Designing a minibinder against MreC

A tyrosine on a loop of the cell shape-determining protein MreC, from a marine sediment metagenome, lay at the middle of the site addressed by this 67-residue helical minibinder. None of the designs was made or tested, and all structures and binding effects were computed.

Target sequence: MIPSLVISREPGNWFNSVIIDRGRADGVKENMAVATYYGLVGRVVSVDSHTAKVLLILDQRSAVGGMIQRSRDIGVVKGSESNYCYMEYLSHDADIKINDIVITSGLGSIFPKGIKIGRVVGVEKEKHALFQDVLIRPEVDFTKLEEVFVVKKPE

Starting binder sequence: MTEEEKELLRKFKKSRIRSPEAKKQIKEFLEDFLGNEKYKKSTNPSTVKEYKLLLEQLNKEEEEEKQ

Predicted complex (target, then binder):
Amino acid sequence: MIPSLVISREPGNWFNSVIIDRGRADGVKENMAVATYYGLVGRVVSVDSHTAKVLLILDQRSAVGGMIQRSRDIGVVKGSESNYCYMEYLSHDADIKINDIVITSGLGSIFPKGIKIGRVVGVEKEKHALFQDVLIRPEVDFTKLEEVFVVKKPE
Amino acid sequence: MTEEEKELLRKFKKSRIRSPEAKKQIKEFLEDFLGNEKYKKSTNPSTVKEYKLLLEQLNKEEEEEKQ
């Protein structure tokens, strides 16, 4: 883990990315996960000598393999350019409940398994759809990001 | 859900944006899932089929973007 401070935000679009005060000199690399004690923040997308840019999970360019902790149903968590995320590609027959905890699934190359993402606040299940849609409120308060840590891959 | 939350979900469903960055992550998720027999056996066969079709579609889109 690399403890870091948020030192800048994008003007006008607080849900896209932040700049942290750790970079290549501190062992930060592209595609490392970034989290707080509350949950997942995003991933490193560019690295300078002493700073790095972190793409937030709220950004529509973000996609995170996720899992419903209780049922182990898996899908993809997407940014919505808002205070919410969506979880897509969940099986229509998955038993999803309000307040279910969503964690990282470990599927994909970036995010290790088991980091909290947020809680289910809405479920929409159409009778004939192949997938159901889930609205997630992230655990992290992105308007108050200050201290984060960069997660080094264990291998 | 609140009315604001319903509106957000409706907008998301209408205008799903799949940037190249997001497509890459979705592809890697699908590849890892489909390469793991434990996940495939514990998942509804129709969902597994749709994951295969989605991966095929994402691969086609990638090839078309290279032209």

That tyrosine was Y89. Below, positions refer to the binder, and residues named by letter and number belong to the target unless marked otherwise. Each trial was compared with the parent sequence, the best design up to that point. Changes came in groups, so explanations for individual residues are inferences.

Trial 1. L to M at position 8, F to R at 12, Q to L at 25 and E to D at 28 strengthened predicted binding. In the first helix, methionine extended leucine's contact with Y84 to S82, Y86 and L135, while arginine stayed against Y86 and added a salt bridge to E88. In the second, leucine lay against S62 and A63, and aspartate added a hydrogen bond to the S109 backbone. Broader packing and better charge pairing probably contributed. All four changes were kept.

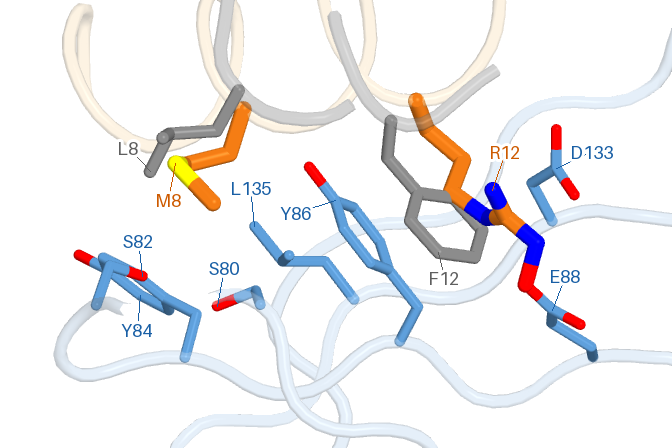
L to M at position 8 and F to R at 12 near Y84, Y86, E88 and L135, with old side chains gray, new ones orange and target residues blue. These views use one predicted model apiece and draw its polar contacts as dashes; the text counts only contacts that most of the models share.

Trial 2. Binding was evaluated for I to K at position 17, A to K at 22, D to E at 28 and E to Y at 50, which were predicted to hurt it severely. The binder could no longer be placed reliably, leaving no new contacts to interpret. Position 17 had been near K78 and position 22 against R61, so the lysines may have met like charges. The parent sequence stayed.

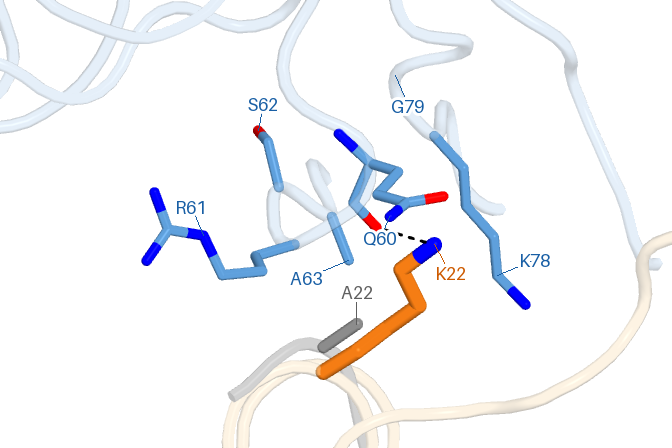
A to K at position 22 near Q60, R61 and K78.

Trial 3. With S to T at position 19 and E to M at 50, binding was expected to increase. Serine had only grazed Q60 and R61, whereas threonine settled against both and hydrogen-bonded to the Q60 backbone. Methionine, in the fourth helix, met L130 and F131 as glutamate had, but probably suited these nonpolar partners better. The binder's R12 also traded E88 for salt bridges with E124 and E126. Both changes were kept.

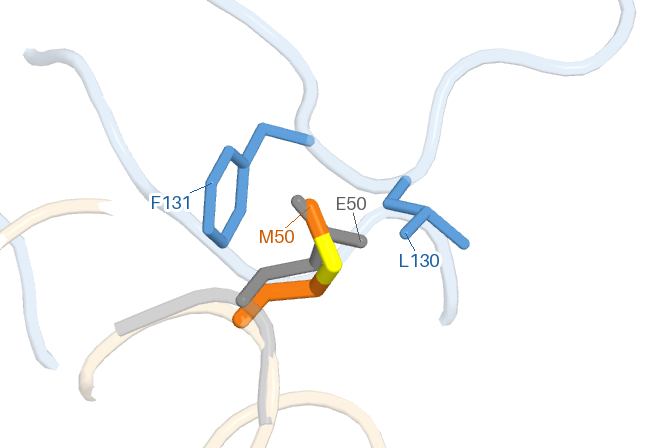
E to M at position 50 beside L130 and F131.

Trial 4. E to Q at position 5, S to K at 42 and N to S at 44 weakened modelled binding and were dropped. Glutamine preserved the packing on Y84, V121 and L135 and hydrogen-bonded to Y84, but gave up a salt bridge to R137. Positions 42 and 44 hardly engaged the target, making the lost charge a plausible cause.

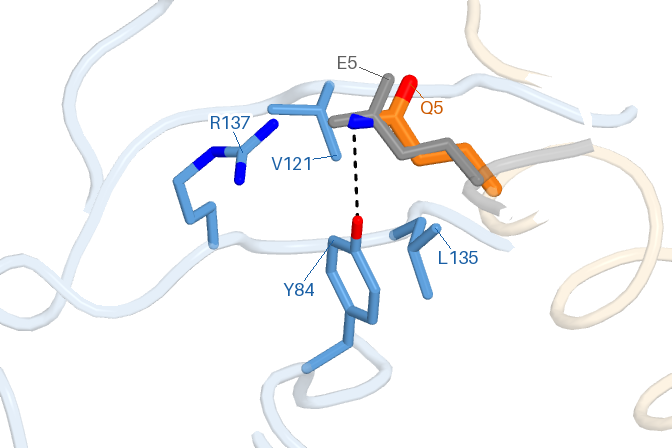
E to Q at position 5 among Y84, V121, L135 and R137.

Trial 5. Binding was evaluated for D to G at position 32, K to E at 38 and Y to E at 39, which helped in the prediction. The contacts did not explain the gain. Glycine lost aspartate's hydrogen bond to the G108 backbone, position 38 remained off the interface, and position 39 still touched L107. This design became the parent sequence.

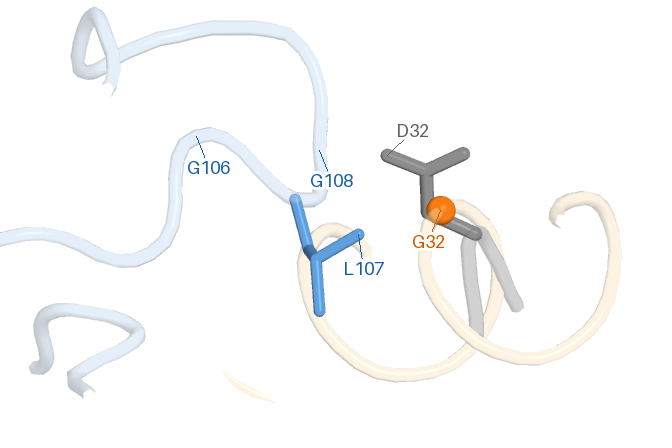
D to G at position 32 beside L107 and G108.

Trial 6. With R to L at position 18, N to S at 36 and Y to F at 51, binding was expected to stay about level. Leucine exchanged a hydrogen bond to Y89 for contact with K78, and serine let go of L107. Phenylalanine kept only the packing on I74, losing tyrosine's hydrogen bonds and its contacts with Y89 and F131. Why these losses cost so little was unclear. The parent sequence was retained.

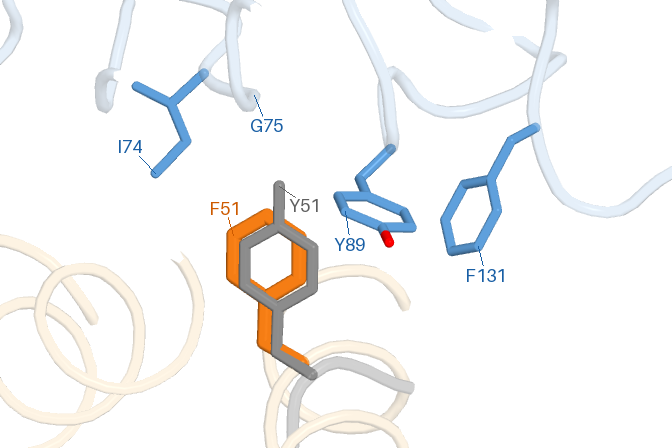
Y to F at position 51 near I74, Y89 and F131.

Trial 7. M to S at position 1, R to M at 18 and L to H at 54 weakened predicted binding and were discarded. Serine left V121 and G122, methionine lost the hydrogen bond to Y89, and histidine added F131 to its contact with Y89. The same hydrogen bond had vanished in trial 6 without a net cost, so the lost terminal packing or the more polar histidine may have mattered more.

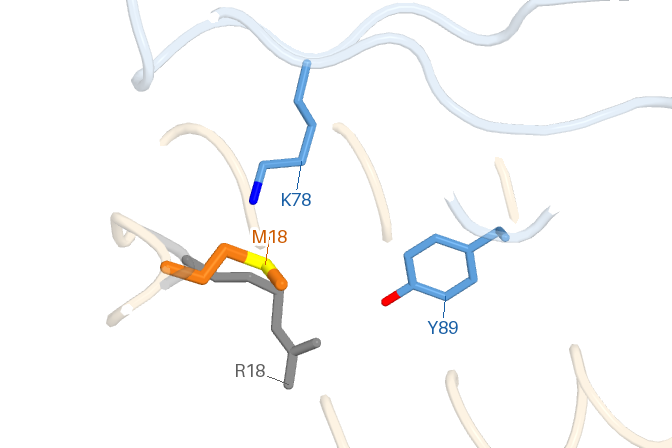
R to M at position 18 near K78 and Y89.

Trial 8. Binding was evaluated for E to M at position 4, I to L at 17, I to M at 26 and Y to K at 51, which hurt it greatly in the model. Positions 4 and 17 kept their contacts, but position 26 shifted from Y89 to A63 and V76. Lysine hydrogen-bonded to the I74 backbone without tyrosine's packing on I74, Y89 and F131. A charge probably suited this nonpolar patch less than either aromatic ring. Nothing was kept.

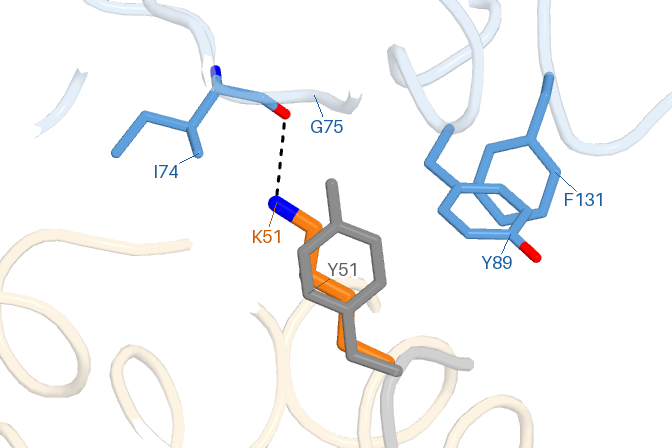
Y to K at position 51 near I74, Y89 and F131.

Trial 9. With K to R at position 11, R to Q at 12 and F to M at 33, binding was expected to decrease. Positions 11 and 33 kept their partners. Glutamine hydrogen-bonded to E88 but could not replace the salt bridges to E124 and E126, suggesting that this acidic patch preferred a cation. The parent sequence stood.

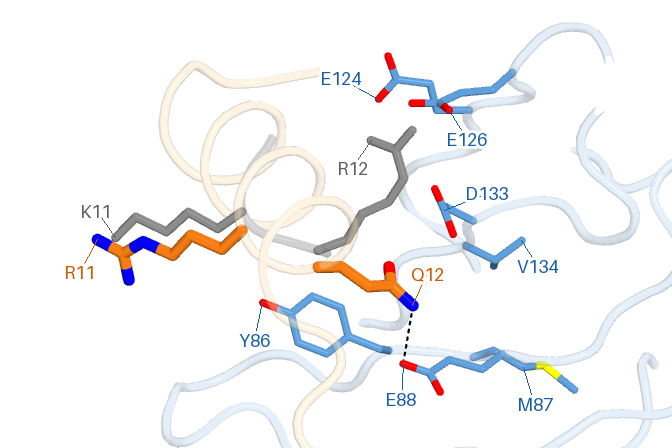
R to Q at position 12 and K to R at 11 near Y86, E88, E124 and E126.

Trial 10. M to Y at position 8 and L to F at 25 sharply weakened predicted binding and were set aside. Tyrosine lost methionine's packing on Y86 and L135, while phenylalanine traded S62 for I110. Rigid rings may have fitted these surfaces less well than the aliphatic chains.

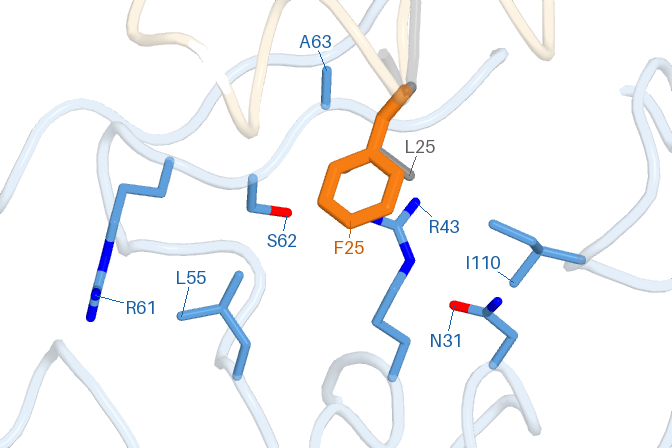
L to F at position 25 near R43, S62, A63 and I110.

Trial 11. Binding was evaluated for M to I at position 1, R to K at 12, T to E at 47 and M to A at 50, which were predicted to hurt it. Glutamate gained a hydrogen bond to S91, but isoleucine only brushed V121 and alanine no longer reached L130. Lysine bonded to the backbones of E124 and D133 in place of arginine's salt bridges, so charge alone seemed insufficient there. None was kept.

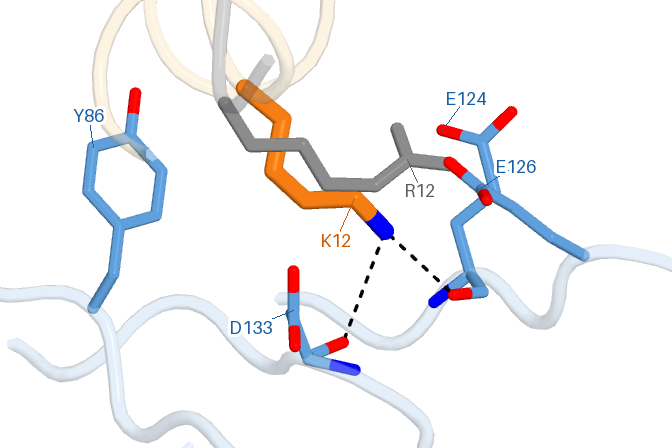
R to K at position 12 near Y86, E124, E126 and D133.

Trial 12. With E to S at position 5 and L to N at 25, binding was expected to fall steeply. The new residues hydrogen-bonded to the backbones of V121 and R61, respectively. However, serine lost the packing on Y84, V121 and L135, and asparagine lost R43 and S62. The new bonds apparently could not repay the lost surface, and both changes were dropped.

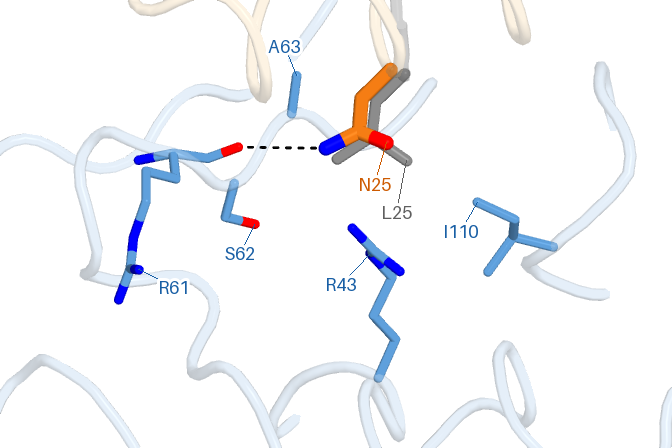
L to N at position 25 near R43, R61, S62 and A63.

Trial 13. E to L at position 5, R to Q at 12, S to G at 15 and D to N at 28 weakened computed binding and were rejected. Leucine kept its predecessor's packing, and asparagine kept the bonds to S109. Glutamine again lacked the salt bridges, while glycine lost contact with K78 and Y86 and may have loosened the end of the first helix.

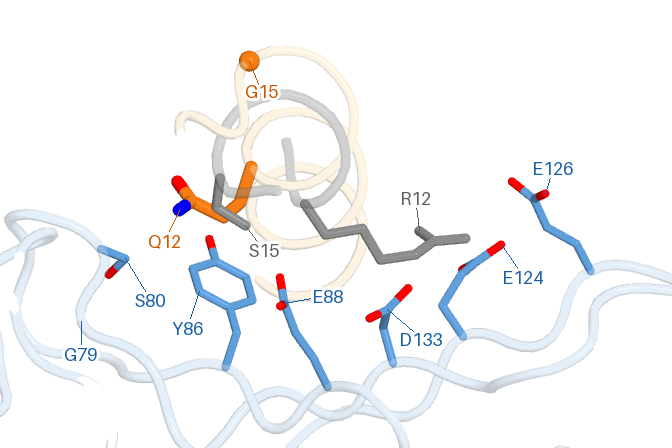
R to Q at position 12 and S to G at 15 near S80, Y86, E124 and E126.

Trial 14. Binding was evaluated for L to S at position 9, R to T at 16, L to A at 25 and N to F at 44, which hurt it badly in the prediction. Serine replaced packing along G122, V123 and E124 with a hydrogen bond to E124. Threonine lost the salt bridges to E126 and D133, alanine touched only A63, and phenylalanine remained peripheral. Shortening three interface side chains was the likely cost. The parent sequence stayed.

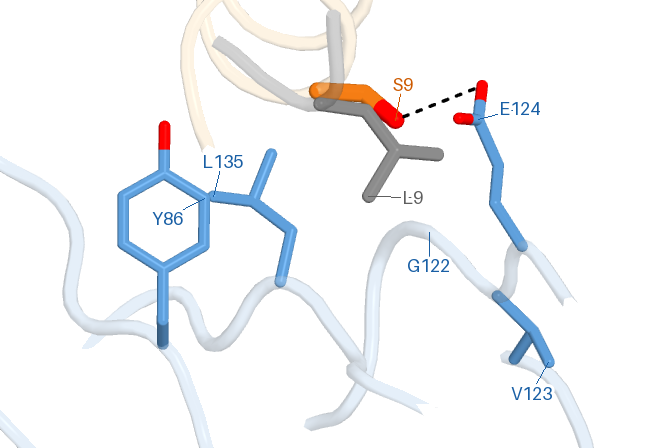
L to S at position 9 beside G122, V123 and E124.

Trial 15. With M to E at position 8, R to F at 12 and D to E at 28, binding was expected to decrease. Glutamate at 8 gained a hydrogen bond to Y86 but lost packing on it and S82. The other two changes restored starting residues, giving up the salt bridges at 12 and the G108 contact at 28. Any of these losses could have contributed, and the variant was dropped.

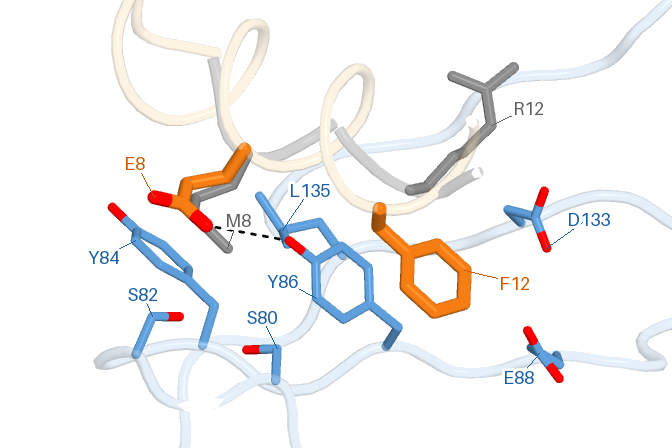
M to E at position 8 and R to F at 12 near Y84, Y86, E88 and L135.

Trial 16. T to N at position 19 and F to I at 33 greatly weakened predicted binding and were not kept. Asparagine held R61 but lost Q60, while isoleucine still met I74 and L107. These small local differences did not account for so large a fall, although the first helix also lost contacts with V123, E124 and E126.

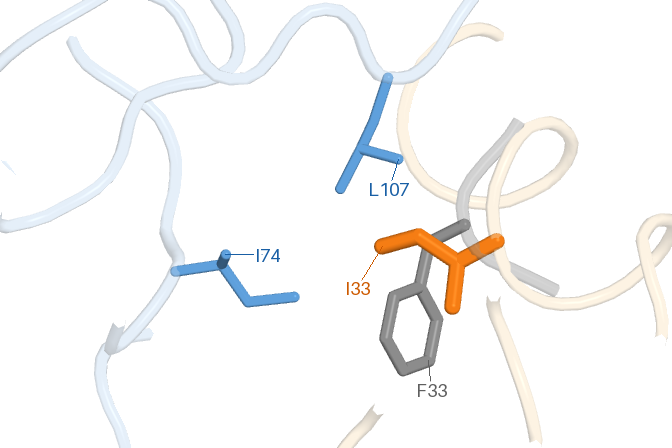
F to I at position 33 beside I74 and L107.

Trial 17. Binding was evaluated for R to Y at position 16 and E to K at 21, which were predicted to hurt it severely. Tyrosine reached E88 and Y89 but abandoned the salt bridges to E126 and D133. Lysine largely withdrew from R61, which probably repelled it. Both changes worked against the target's charges and were discarded.

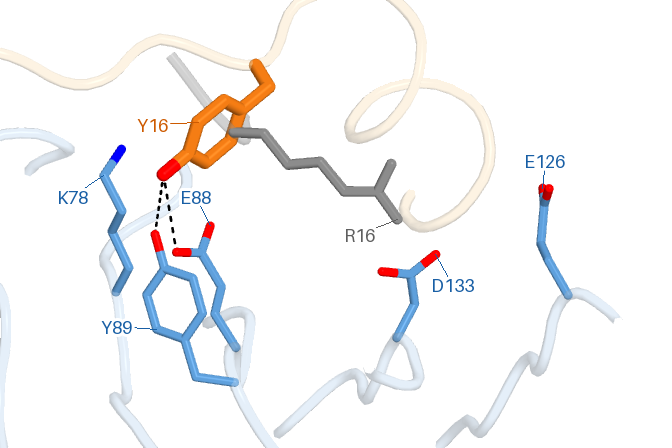
R to Y at position 16 near E88, Y89, E126 and D133.

Trial 18. With S to V at position 15, R to Y at 16, I to G at 26 and F to L at 29, binding was expected to drop sharply. No dependable binding arrangement emerged. The changes removed an arginine that had formed salt bridges, the side chain against Y89, and a ring spanning G65, I74, G75, V76 and L107, so no single cause could be picked out. The parent sequence stood.

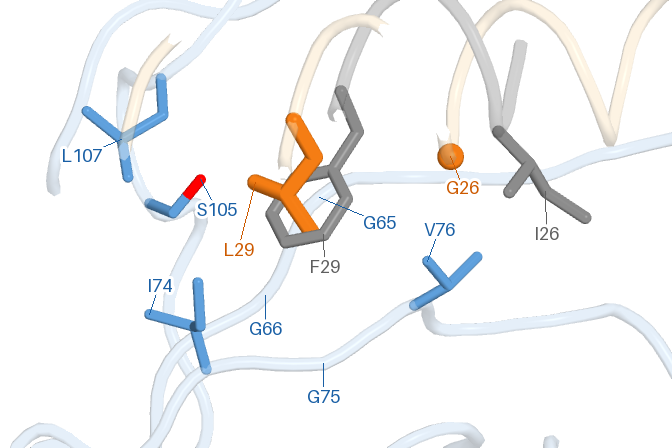
F to L at position 29 and I to G at 26 near G65, I74, V76 and L107.

The best design came from trial 5 and combined the changes of trials 1, 3 and 5. It had a confidently modelled interface and was predicted to bind far better than the starting design.

Final binder sequence: MTEEEKEMLRKRKKSRIRTPEAKKLIKDFLEGFLGNEEEKKSTNPSTVKMYKLLLEQLNKEEEEEKQ

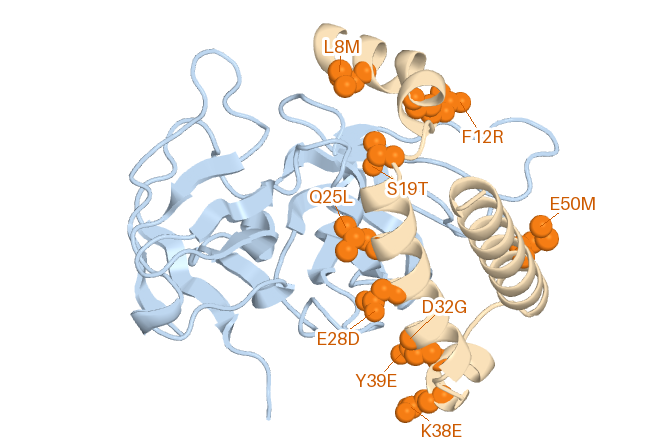
The final complex, with the target pale blue, the binder pale orange and side chains that differ from the start as orange spheres.

The predictions favored nonpolar coverage combined with matched charges, though no change was tested alone. Along the first helix, they favored methionine at position 8 against Y84, Y86 and L135, glutamate at 5, leucine at 9, and arginines at 12 and 16 facing E124, E126 and D133. In the middle, they favored threonine at 19, leucine at 25 against A63, aspartate at 28 bonding to S109, and phenylalanines at 29 and 33 over I74 and L107. Around Y89, L130 and F131, they favored isoleucine at 26, methionine at 50 and an aromatic ring at 51. They disfavored lysines near R61 or at 51, rings at 8 and 25, and short polar side chains that traded packing for a hydrogen bond.